Antibody mutations at a helical site on a bacterial mechanosensitive ion channel

The target was a bacterial mechanosensitive ion channel, a type of protein that opens in response to membrane tension. The sequence used may represent a single domain.

Target sequence: MSHRRLKETIGVRYNDFGVVEPIVADIRAMLATHDGIDTTQTLIVNFNAFVPSSLDIMVYTFTKTTVWVTFHEIKQDVLLRIGRIVESHGAEIAFPTQTVYLAQPEEPPEAMRPAAAPPAAR

The binder was an antibody Fv, starting from these VH and VL sequences: VH: EVQLVESGGGLVQPGGSLRLSCAASEFNLSKYAMSWVRQAPGKGLEWVSVIYINGKTKYADSVKGRFTISRDNSKNTLYLQMNSLRAEDTGVYYCARLKNHSFEYWGQGTLVTVSS VL: DIQMTQSPSSLSASVGDRVTITCQASQDIYFFLNWYQQKPGKAPKLLIFDANKLYTGVPSRFSASGSGTDFTFTISSLQPEDIATYYCHQEFEKPYTFGQGTRLEIK

The two are predicted to dock like this:
């Protein structure tokens, strides 16, 4: 192979559905001008799945380098830029969540039960 | 061409309030993150607040709890409500449109003077 | 908070000179640095984003380099209209802080 494949899945919160499309567009634009990315090869950035705790964006592209160490430096740079793009829309990377329905007895609440996971501030 | 026009600045006593406006033209304000940045007389730039496309807001610690950024998409206008004003809040207030955290377009600024 | 320190605080140079301004971050900010120009009495303008990328319409005599903690902004051949204060700005971690500014004057 004359190129190395960068394939990542970026999960954002369901609460961030309204900004998924502009996030995808900005990631695509970033990769199209990234010095380490070979834009003559396949470049795919799309919202691609509703999964249990996230809205998944597929990122599929190739680096110009074939050197493993350099590839990982480019991968880190791309991931950092994706994280900033997500934040620039007010969104957050998704984390596992669950909905908990509490049935409280009529006694005072001092249960040691875990609360529903709140959204994390980043 | 993109334009941002701030208004609502003026002289106010410490403890007072002002509401700044930023009218946007040639783009839909709801499609961009927007910020307020201020500059004390003869001093450098200081970020104040941001409102993101999804409506989430963030503030500099120096103004948190006193200032509120908001927008009215039907009027294409950004606001900064400033309460409990202090002398150190004096300066020129700019609104800016963000492109991925960079302040791409700036208004002309409006002067806020907090003085007895 | 990430402190951004610019050097020098002011400088004078002649038309045609090469001018260099540096900006140092108190921690690693990778490539998340912008450069702004503010002419007297005017709003700032974006010149450089992502440490080294020239914003649309900015003359090619402006350039920048660096990553991590050390960044450099260069005007290759100073022009009279380049009289301004120049600011670096980190966009890595809130609050997004500016350098104190570098005032550039023509001799």
């Amino acid at each position: 192979m004359s190129h190395r494949r960068l394939k990542e899945t970026i999960g954002v919160r369901y609460n961030d559905f309204g900004v998924v499309e502009p996030i995808v567009a900005d990631i695509r634009a970033m990769l199209a001008t990234h010095d380490g990315i070979d834009t003559t090869q396949t470049l795919i950035v799309n919202f691609n799945a509703f999964v249990p705790s996230s809205l998944d964006i597929m990122v599929y592209t190739f680096t110009k380098t074939t050197v493993w160490v350099t590839f990982h430096e480019i991968k880190q740079d791309v991931l950092l830029r994706i994280g900033r793009i997500v934040e620039s829309h007010g969104a957050e990377i998704a984390f596992p969540t669950q909905t908990v329905y509490l049935a409280q007895p009529e006694e005072p609440p001092e249960a040691m039960r875990p609360a529903a996971a709140p959204p994390a501030a980043r | 061409e993109v334009q941002l026009v701030e208004s609502g600045g003026g002289l106010v006593q410490p403890g007072g309030s002002l509401r700044l406006s930023c009218a946007a033209s040639e783009f839909n304000l709801s499609k961009y993150a927007m910020s307020w940045v201020r500059q004390a007389p003869g001093k450098g730039l200081e970020w104040v607040s941001v409102i993101y496309i999804n409506g989430k807001t963030k503030y500099a610690d120096s103004v948190k709890g006193r200032f509120t950024i908001s927008r009215d998409n039907s009027k294409n206008t950004l606001y900064l409500q400033m309460n409990s004003l202090r002398a150190e809040d004096t300066g020129v207030y700019y609104c800016a449109r963000l492109k991925n955290h960079s302040f791409e377009y700036w208004g002309q600024g409006t002067l806020v003077t907090v003085s007895s | 908070d990430i402190q951004m320190t610019q050097s020098p605080s002011s400088l004078s140079a002649s038309v045609g000179d090469r001018v260099t301004i540096t900006c140092q971050a108190s921690q690693d900010i990778y490539f998340f640095l912008n450069w702004y120009q503010q002419k007297p009495g005017k709003a700032p303008k974006l010149l450089i984003f992502d440490a080294n990328k020239l914003y649309t319409g900015v003359p090619s005599r402006f350039s920048a380099s660096g990553s991590g903690t050390d960044f450099t902004f260069t005007i290759s051949s100073l022009q009279p209209e380049d009289i301004a204060t120049y600011y670096c700005h980190q966009e890595f971690e809130k609050p997004y802080t500016f350098g104190q500014g570098t005032r550039l004057e023509i001799k």

The site centred on a target helix carrying D77, L80, R81, R84, E87, S88 and H89, followed by a loop from G90 to E92. At the start, VL lay against the stretch from D77 to E87, and VH covered the helix end and loop. Numbering is sequential along each chain rather than by an antibody scheme; antibody residues are marked VH or VL, and all others belong to the target.

All structures and outcomes here were computed, with the interface assessed in models rather than measured. Each round was compared with the working design, the best one up to that point.

1. VL F32→D + VL F92→R + VL Y96→F gave a poorer predicted binder, and the starting design stayed. VL D32 formed a salt bridge with R84 but gave up the ring's packing against L80 and R81. VL R92 put a positive charge beside R84, while VL F96, lacking a hydroxyl, lost the hydrogen bonds to R84 and E87. The salt bridge from VL K94 to E87 also disappeared. These losses probably outweighed the new charge pair.

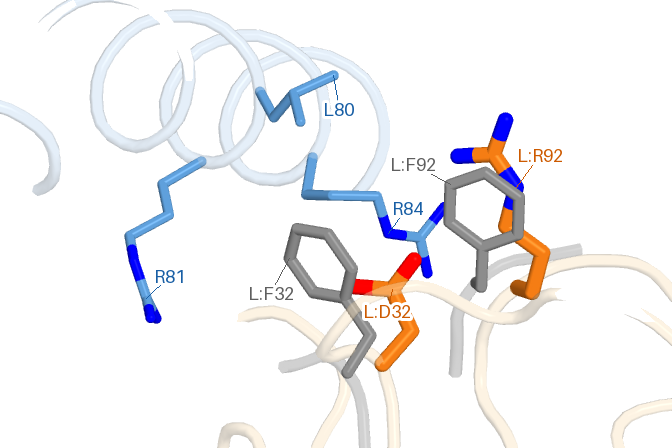
VL F32→D and VL F92→R near target L80, R81 and R84, with old side chains in gray, new ones in orange and target residues in blue. The close-ups each come from a single predicted structure, whose polar contacts are dashed; only those that persist from model to model count as bonds in the text.

2. VH Y52→R + VH H101→Q + VL F31→N was expected to hurt badly and was dropped. VH Y52 had rested on S88, H89 and G90, VH H101 had hydrogen-bonded to R84, and VL F31 had lain against D77 and R81. The variant could not be placed reliably, so its contacts were unknown. Removing rings from across the interface may have cost too much packing.

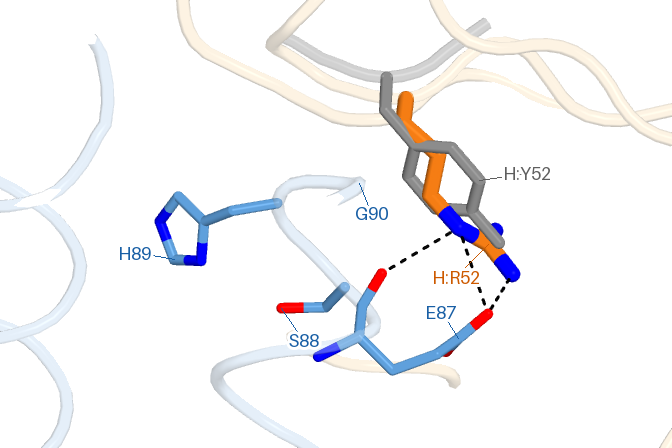
VH Y52→R with target E87, S88, H89 and G90.

3. VH Y52→N + VH N100→W + VL F32→Q also produced a much poorer predicted binder, with no dependable binding position. Small polar groups replaced the rings at the helix end and over L80. A bulky tryptophan might also have crowded the spot where VH N100 had only grazed R84, I85 and S88.

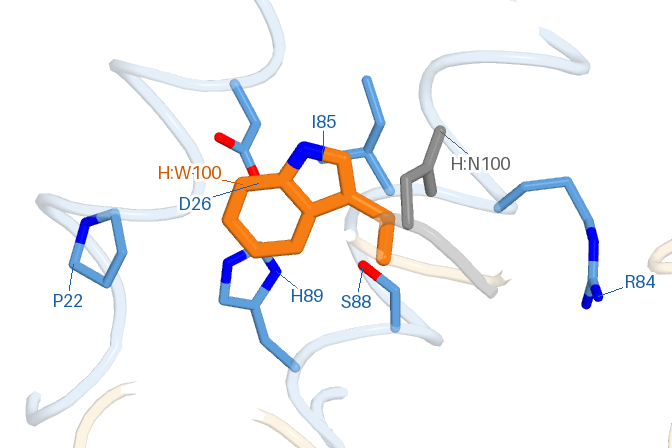
VH N100→W, laid onto the earlier design's pose, with target P22, D26, R84, I85, S88 and H89.

4. VL E91→D + VL F92→Y + VL Y96→R left predicted binding about the same and was not adopted. VL positions 91 and 92 kept their backbone hydrogen bonds to R84, and VL D91 added a salt bridge to it. VL R96 traded the tyrosine's hydrogen bonds for a salt bridge with E87, but sat close to the positive R84. Attraction and repulsion may have cancelled.

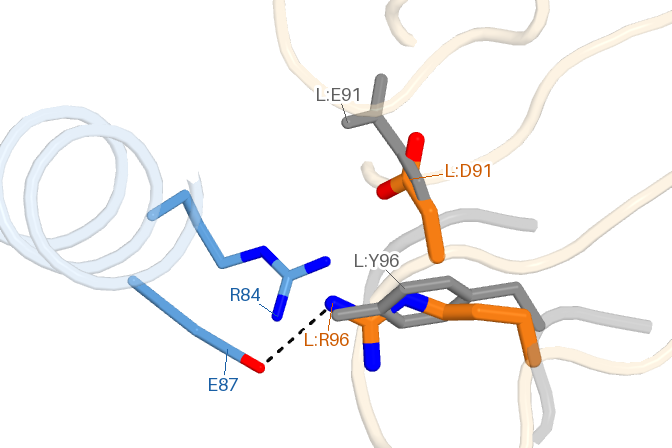
VL Y96→R and VL E91→D beside target R84 and E87.

5. VH I53→V + VH H101→I + VL D50→W was expected to hurt, leaving the working design unchanged. The shorter VH V53 still reached V19 but lost H89. VH I101 lay against R84 and S88 without the histidine's hydrogen bonds. VL W50 touched M30, R81 and I85 at the cost of the salt bridge to R81. Nonpolar contact seemed an inadequate substitute for polar pairing on this charged helix.

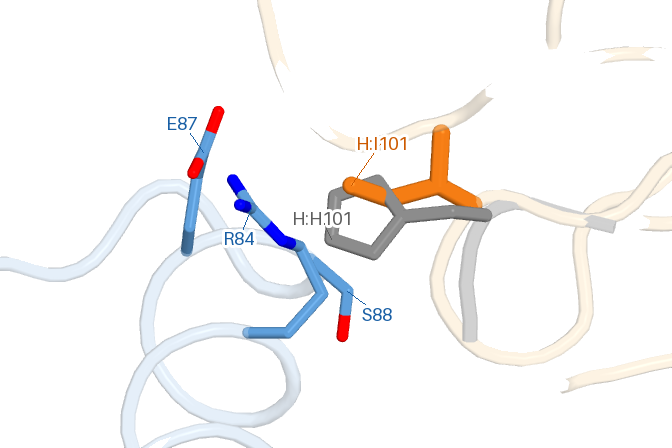
VH H101→I with target R84, E87 and S88.

6. VH Y52→G + VL Y55→W + VL E91→D made a far poorer predicted binder whose placement was uncertain. VL Y55 had made no stable contact, and VL D91 had been tolerated in round 4. That pointed to VH G52, which left no side chain to cover S88, H89 and G90, although it was not tested alone.

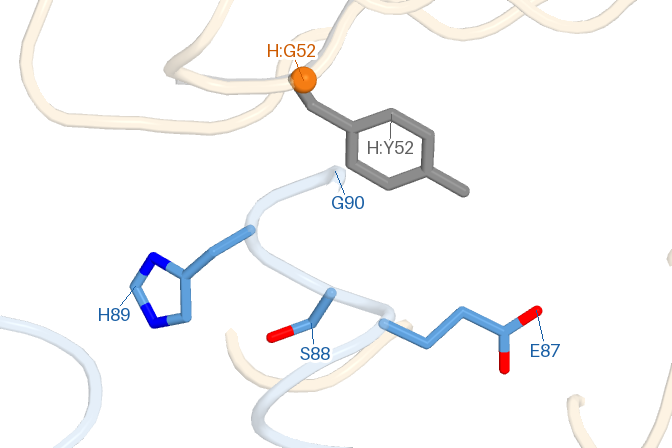
VH Y52→G with target E87, S88, H89 and G90.

7. VH Y52→V + VH K56→F + VL F32→Q was expected to hurt severely and was discarded. Again no trustworthy complex emerged. Phenylalanine could not reproduce the salt bridge from VH K56 to E92, and the rings at VH 52 and VL 32 were both gone, so several losses could have contributed.

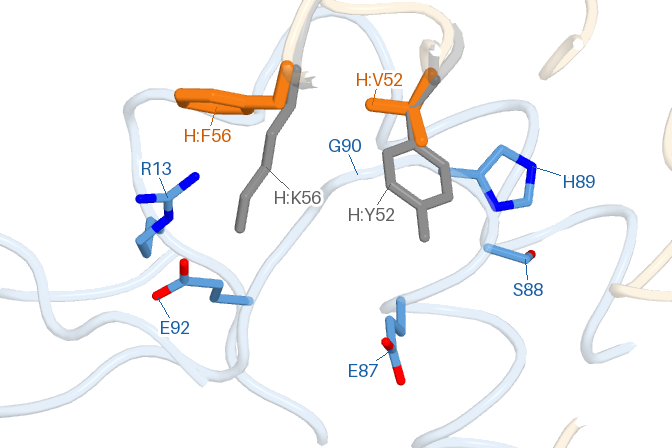
VH K56→F and VH Y52→V, laid onto the earlier design's pose, with target R13, E87, S88, H89, G90 and E92.

8. VH H101→N gave a better predicted binder and became the working design. The histidine had hydrogen-bonded to R84 and pressed against R84, E87 and S88; the smaller asparagine hydrogen-bonded to E87 instead. R84 gained salt bridges with VL D50 and VL E91 and contact with VH N100. It lost its hydrogen bonds to the backbone of VL 91 and 92, and VH I53 lost contact with V19. The smaller side chain may have let R84 settle between the VL acids.

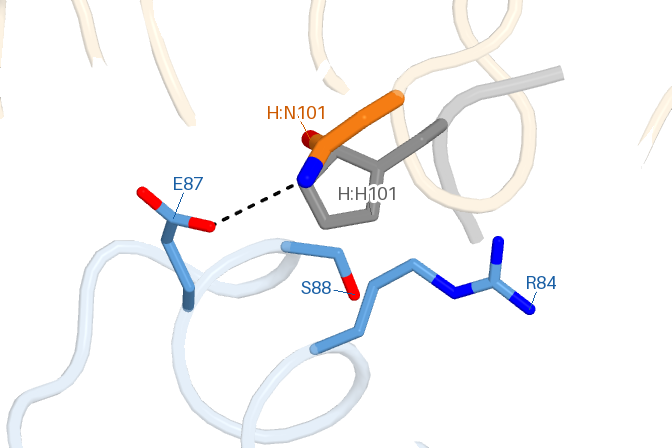
VH H101→N with target R84, E87 and S88.

9. VL D50→E + VL E91→Y + VL K94→L was expected to hurt and was set aside. VL E50 still paired with R81 but no longer with R84, and VL Y91 offered R84 a backbone hydrogen bond in place of a salt bridge. E87 lost both its salt bridge to VL 94 and its hydrogen bond to VH N101. Some new packing and a restored backbone bond from VL F92 apparently could not compensate.

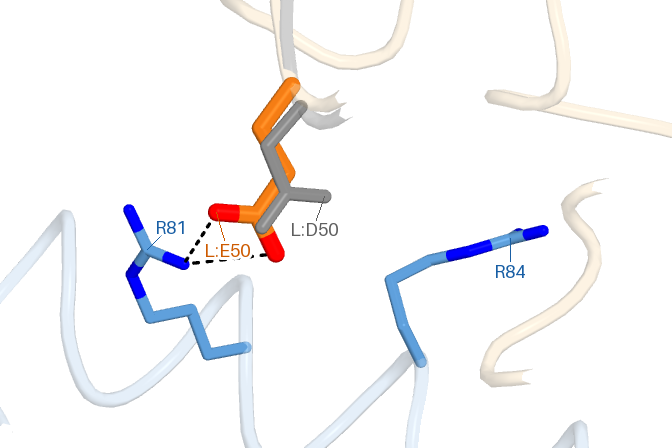
VL D50→E beside target R81 and R84.

10. VH N54→Y + VL F31→Y + VL F92→H yielded a much poorer predicted binder that lacked a reliable pose. VH N54 had hydrogen-bonded to the backbone of H89 and G90, a close fit that tyrosine might have disrupted. VL F31 had covered D77, L80 and R81, whereas VL F92 had only brushed E87. The cause remained unresolved.

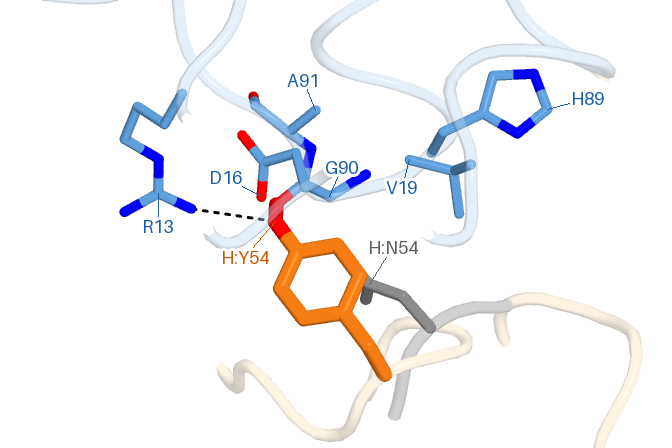
VH N54→Y with target R13, D16, V19, H89, G90 and A91.

11. VH I53→P + VL F32→M + VL F92→Y was expected to help, and all were carried forward. VH P53 nestled against H89, which isoleucine had scarcely reached, and VH N54 gained a backbone-to-backbone hydrogen bond with H89. Proline may have steadied this antibody loop. VL M32 kept a nonpolar contact with L80 while leaving R84, and VL Y92 made no lasting contact. Their individual contributions could not be separated.

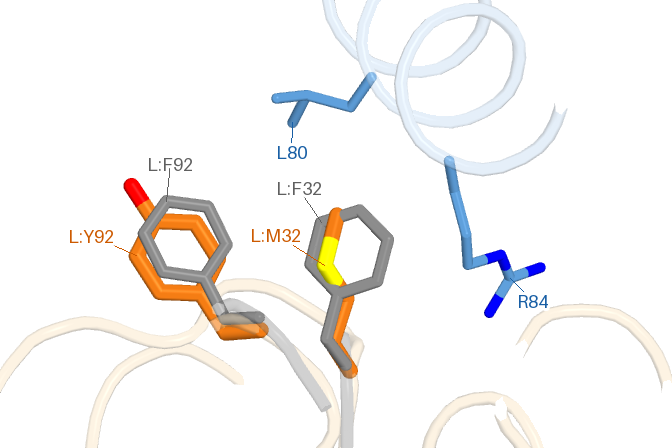
VL F32→M and VL F92→Y near target L80 and R84.

12. VH Y52→F + VH S102→I + VL Y55→W made a better predicted binder and became the working design. VH F52 preserved the packing on S88, H89 and G90, suggesting that the ring mattered more than its hydroxyl. VH I102 came just within reach of R84, and VL W55, like the tyrosine, made no persistent contact. Elsewhere, VH K99 gained a salt bridge with D26. That may have helped, but the mutated residues' own contacts explained little.

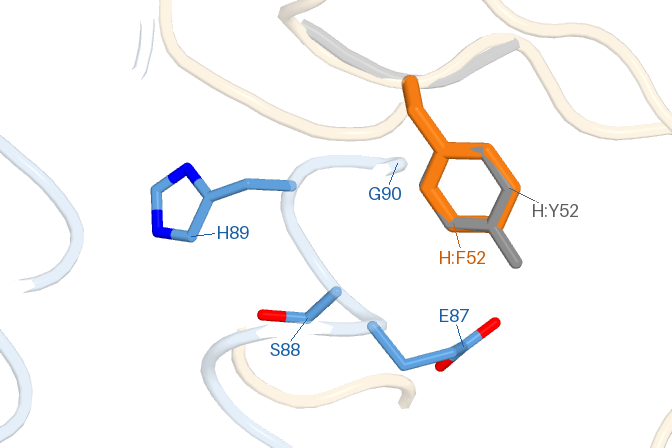
VH Y52→F with target E87, S88, H89 and G90.

13. VH K56→R made no appreciable difference to predicted binding, so lysine stayed. Arginine kept the salt bridge with E92 and packed against it instead of G90, but also approached the positive R13. Either basic side chain appeared to serve.

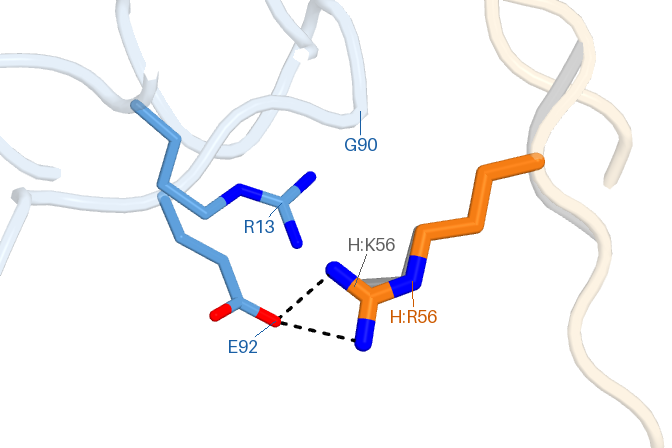
VH K56→R with target R13, G90 and E92.

14. VH K99→N + VH N101→R + VL E91→S was expected to hurt greatly and was rejected. VH N99 lost the salt bridge to D26, and VL S91 lost the one to R84. VH R101 replaced a hydrogen bond to E87 with a salt bridge, but lay against R84. The lost charge pairs probably outweighed that gain.

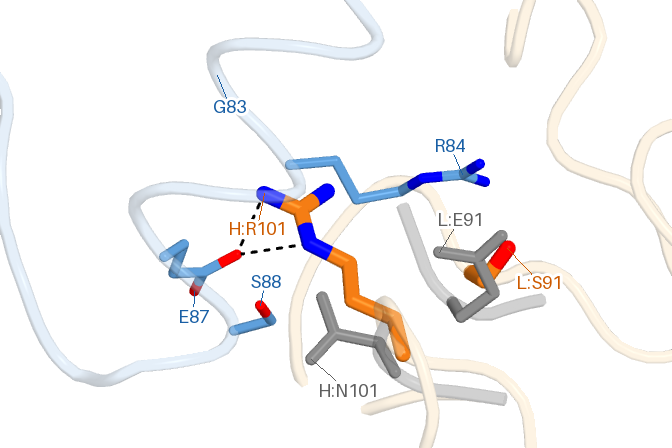
VH N101→R and VL E91→S with target G83, R84, E87 and S88.

The best design came from round 12 and was a far better predicted binder than the start, with a confidently modelled interface. It carried VH Y52→F + I53→P + H101→N + S102→I and VL F32→M + Y55→W + F92→Y.

Final sequences: VH: EVQLVESGGGLVQPGGSLRLSCAASEFNLSKYAMSWVRQAPGKGLEWVSVIFPNGKTKYADSVKGRFTISRDNSKNTLYLQMNSLRAEDTGVYYCARLKNNIFEYWGQGTLVTVSS VL: DIQMTQSPSSLSASVGDRVTITCQASQDIYFMLNWYQQKPGKAPKLLIFDANKLWTGVPSRFSASGSGTDFTFTISSLQPEDIATYYCHQEYEKPYTFGQGTRLEIK

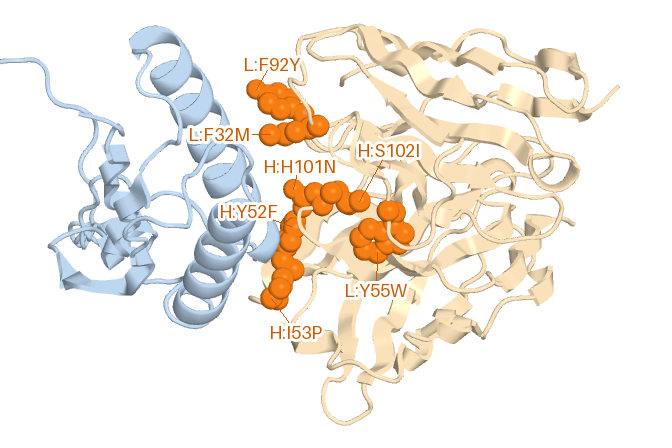
The final complex, with the target in pale blue, the binder in pale orange and side chains that differ from the start as orange spheres.

The predictions favored matching the target's charges: VL D50 and VL E91 around R84, with VL D50 also reaching R81, and basic side chains at VL 94, VH 56 and VH 99 facing E87, E92 and D26. At VH 101 they favored asparagine, small and able to hydrogen-bond to E87, the only improvement traced to a single mutation. They also favored nonpolar cover for L80 from VL Y30, F31 and M32, an aromatic ring at VH 52 over S88 to G90, and VH P53 and N54 against the helix end.

The changes to avoid, all inferred from combined mutations, were losing the ring at VH 52, putting aspartate or glutamine at VL 32, adding bulk at VH 54 or 100, and removing the charged partners of R81, R84, E87 and D26.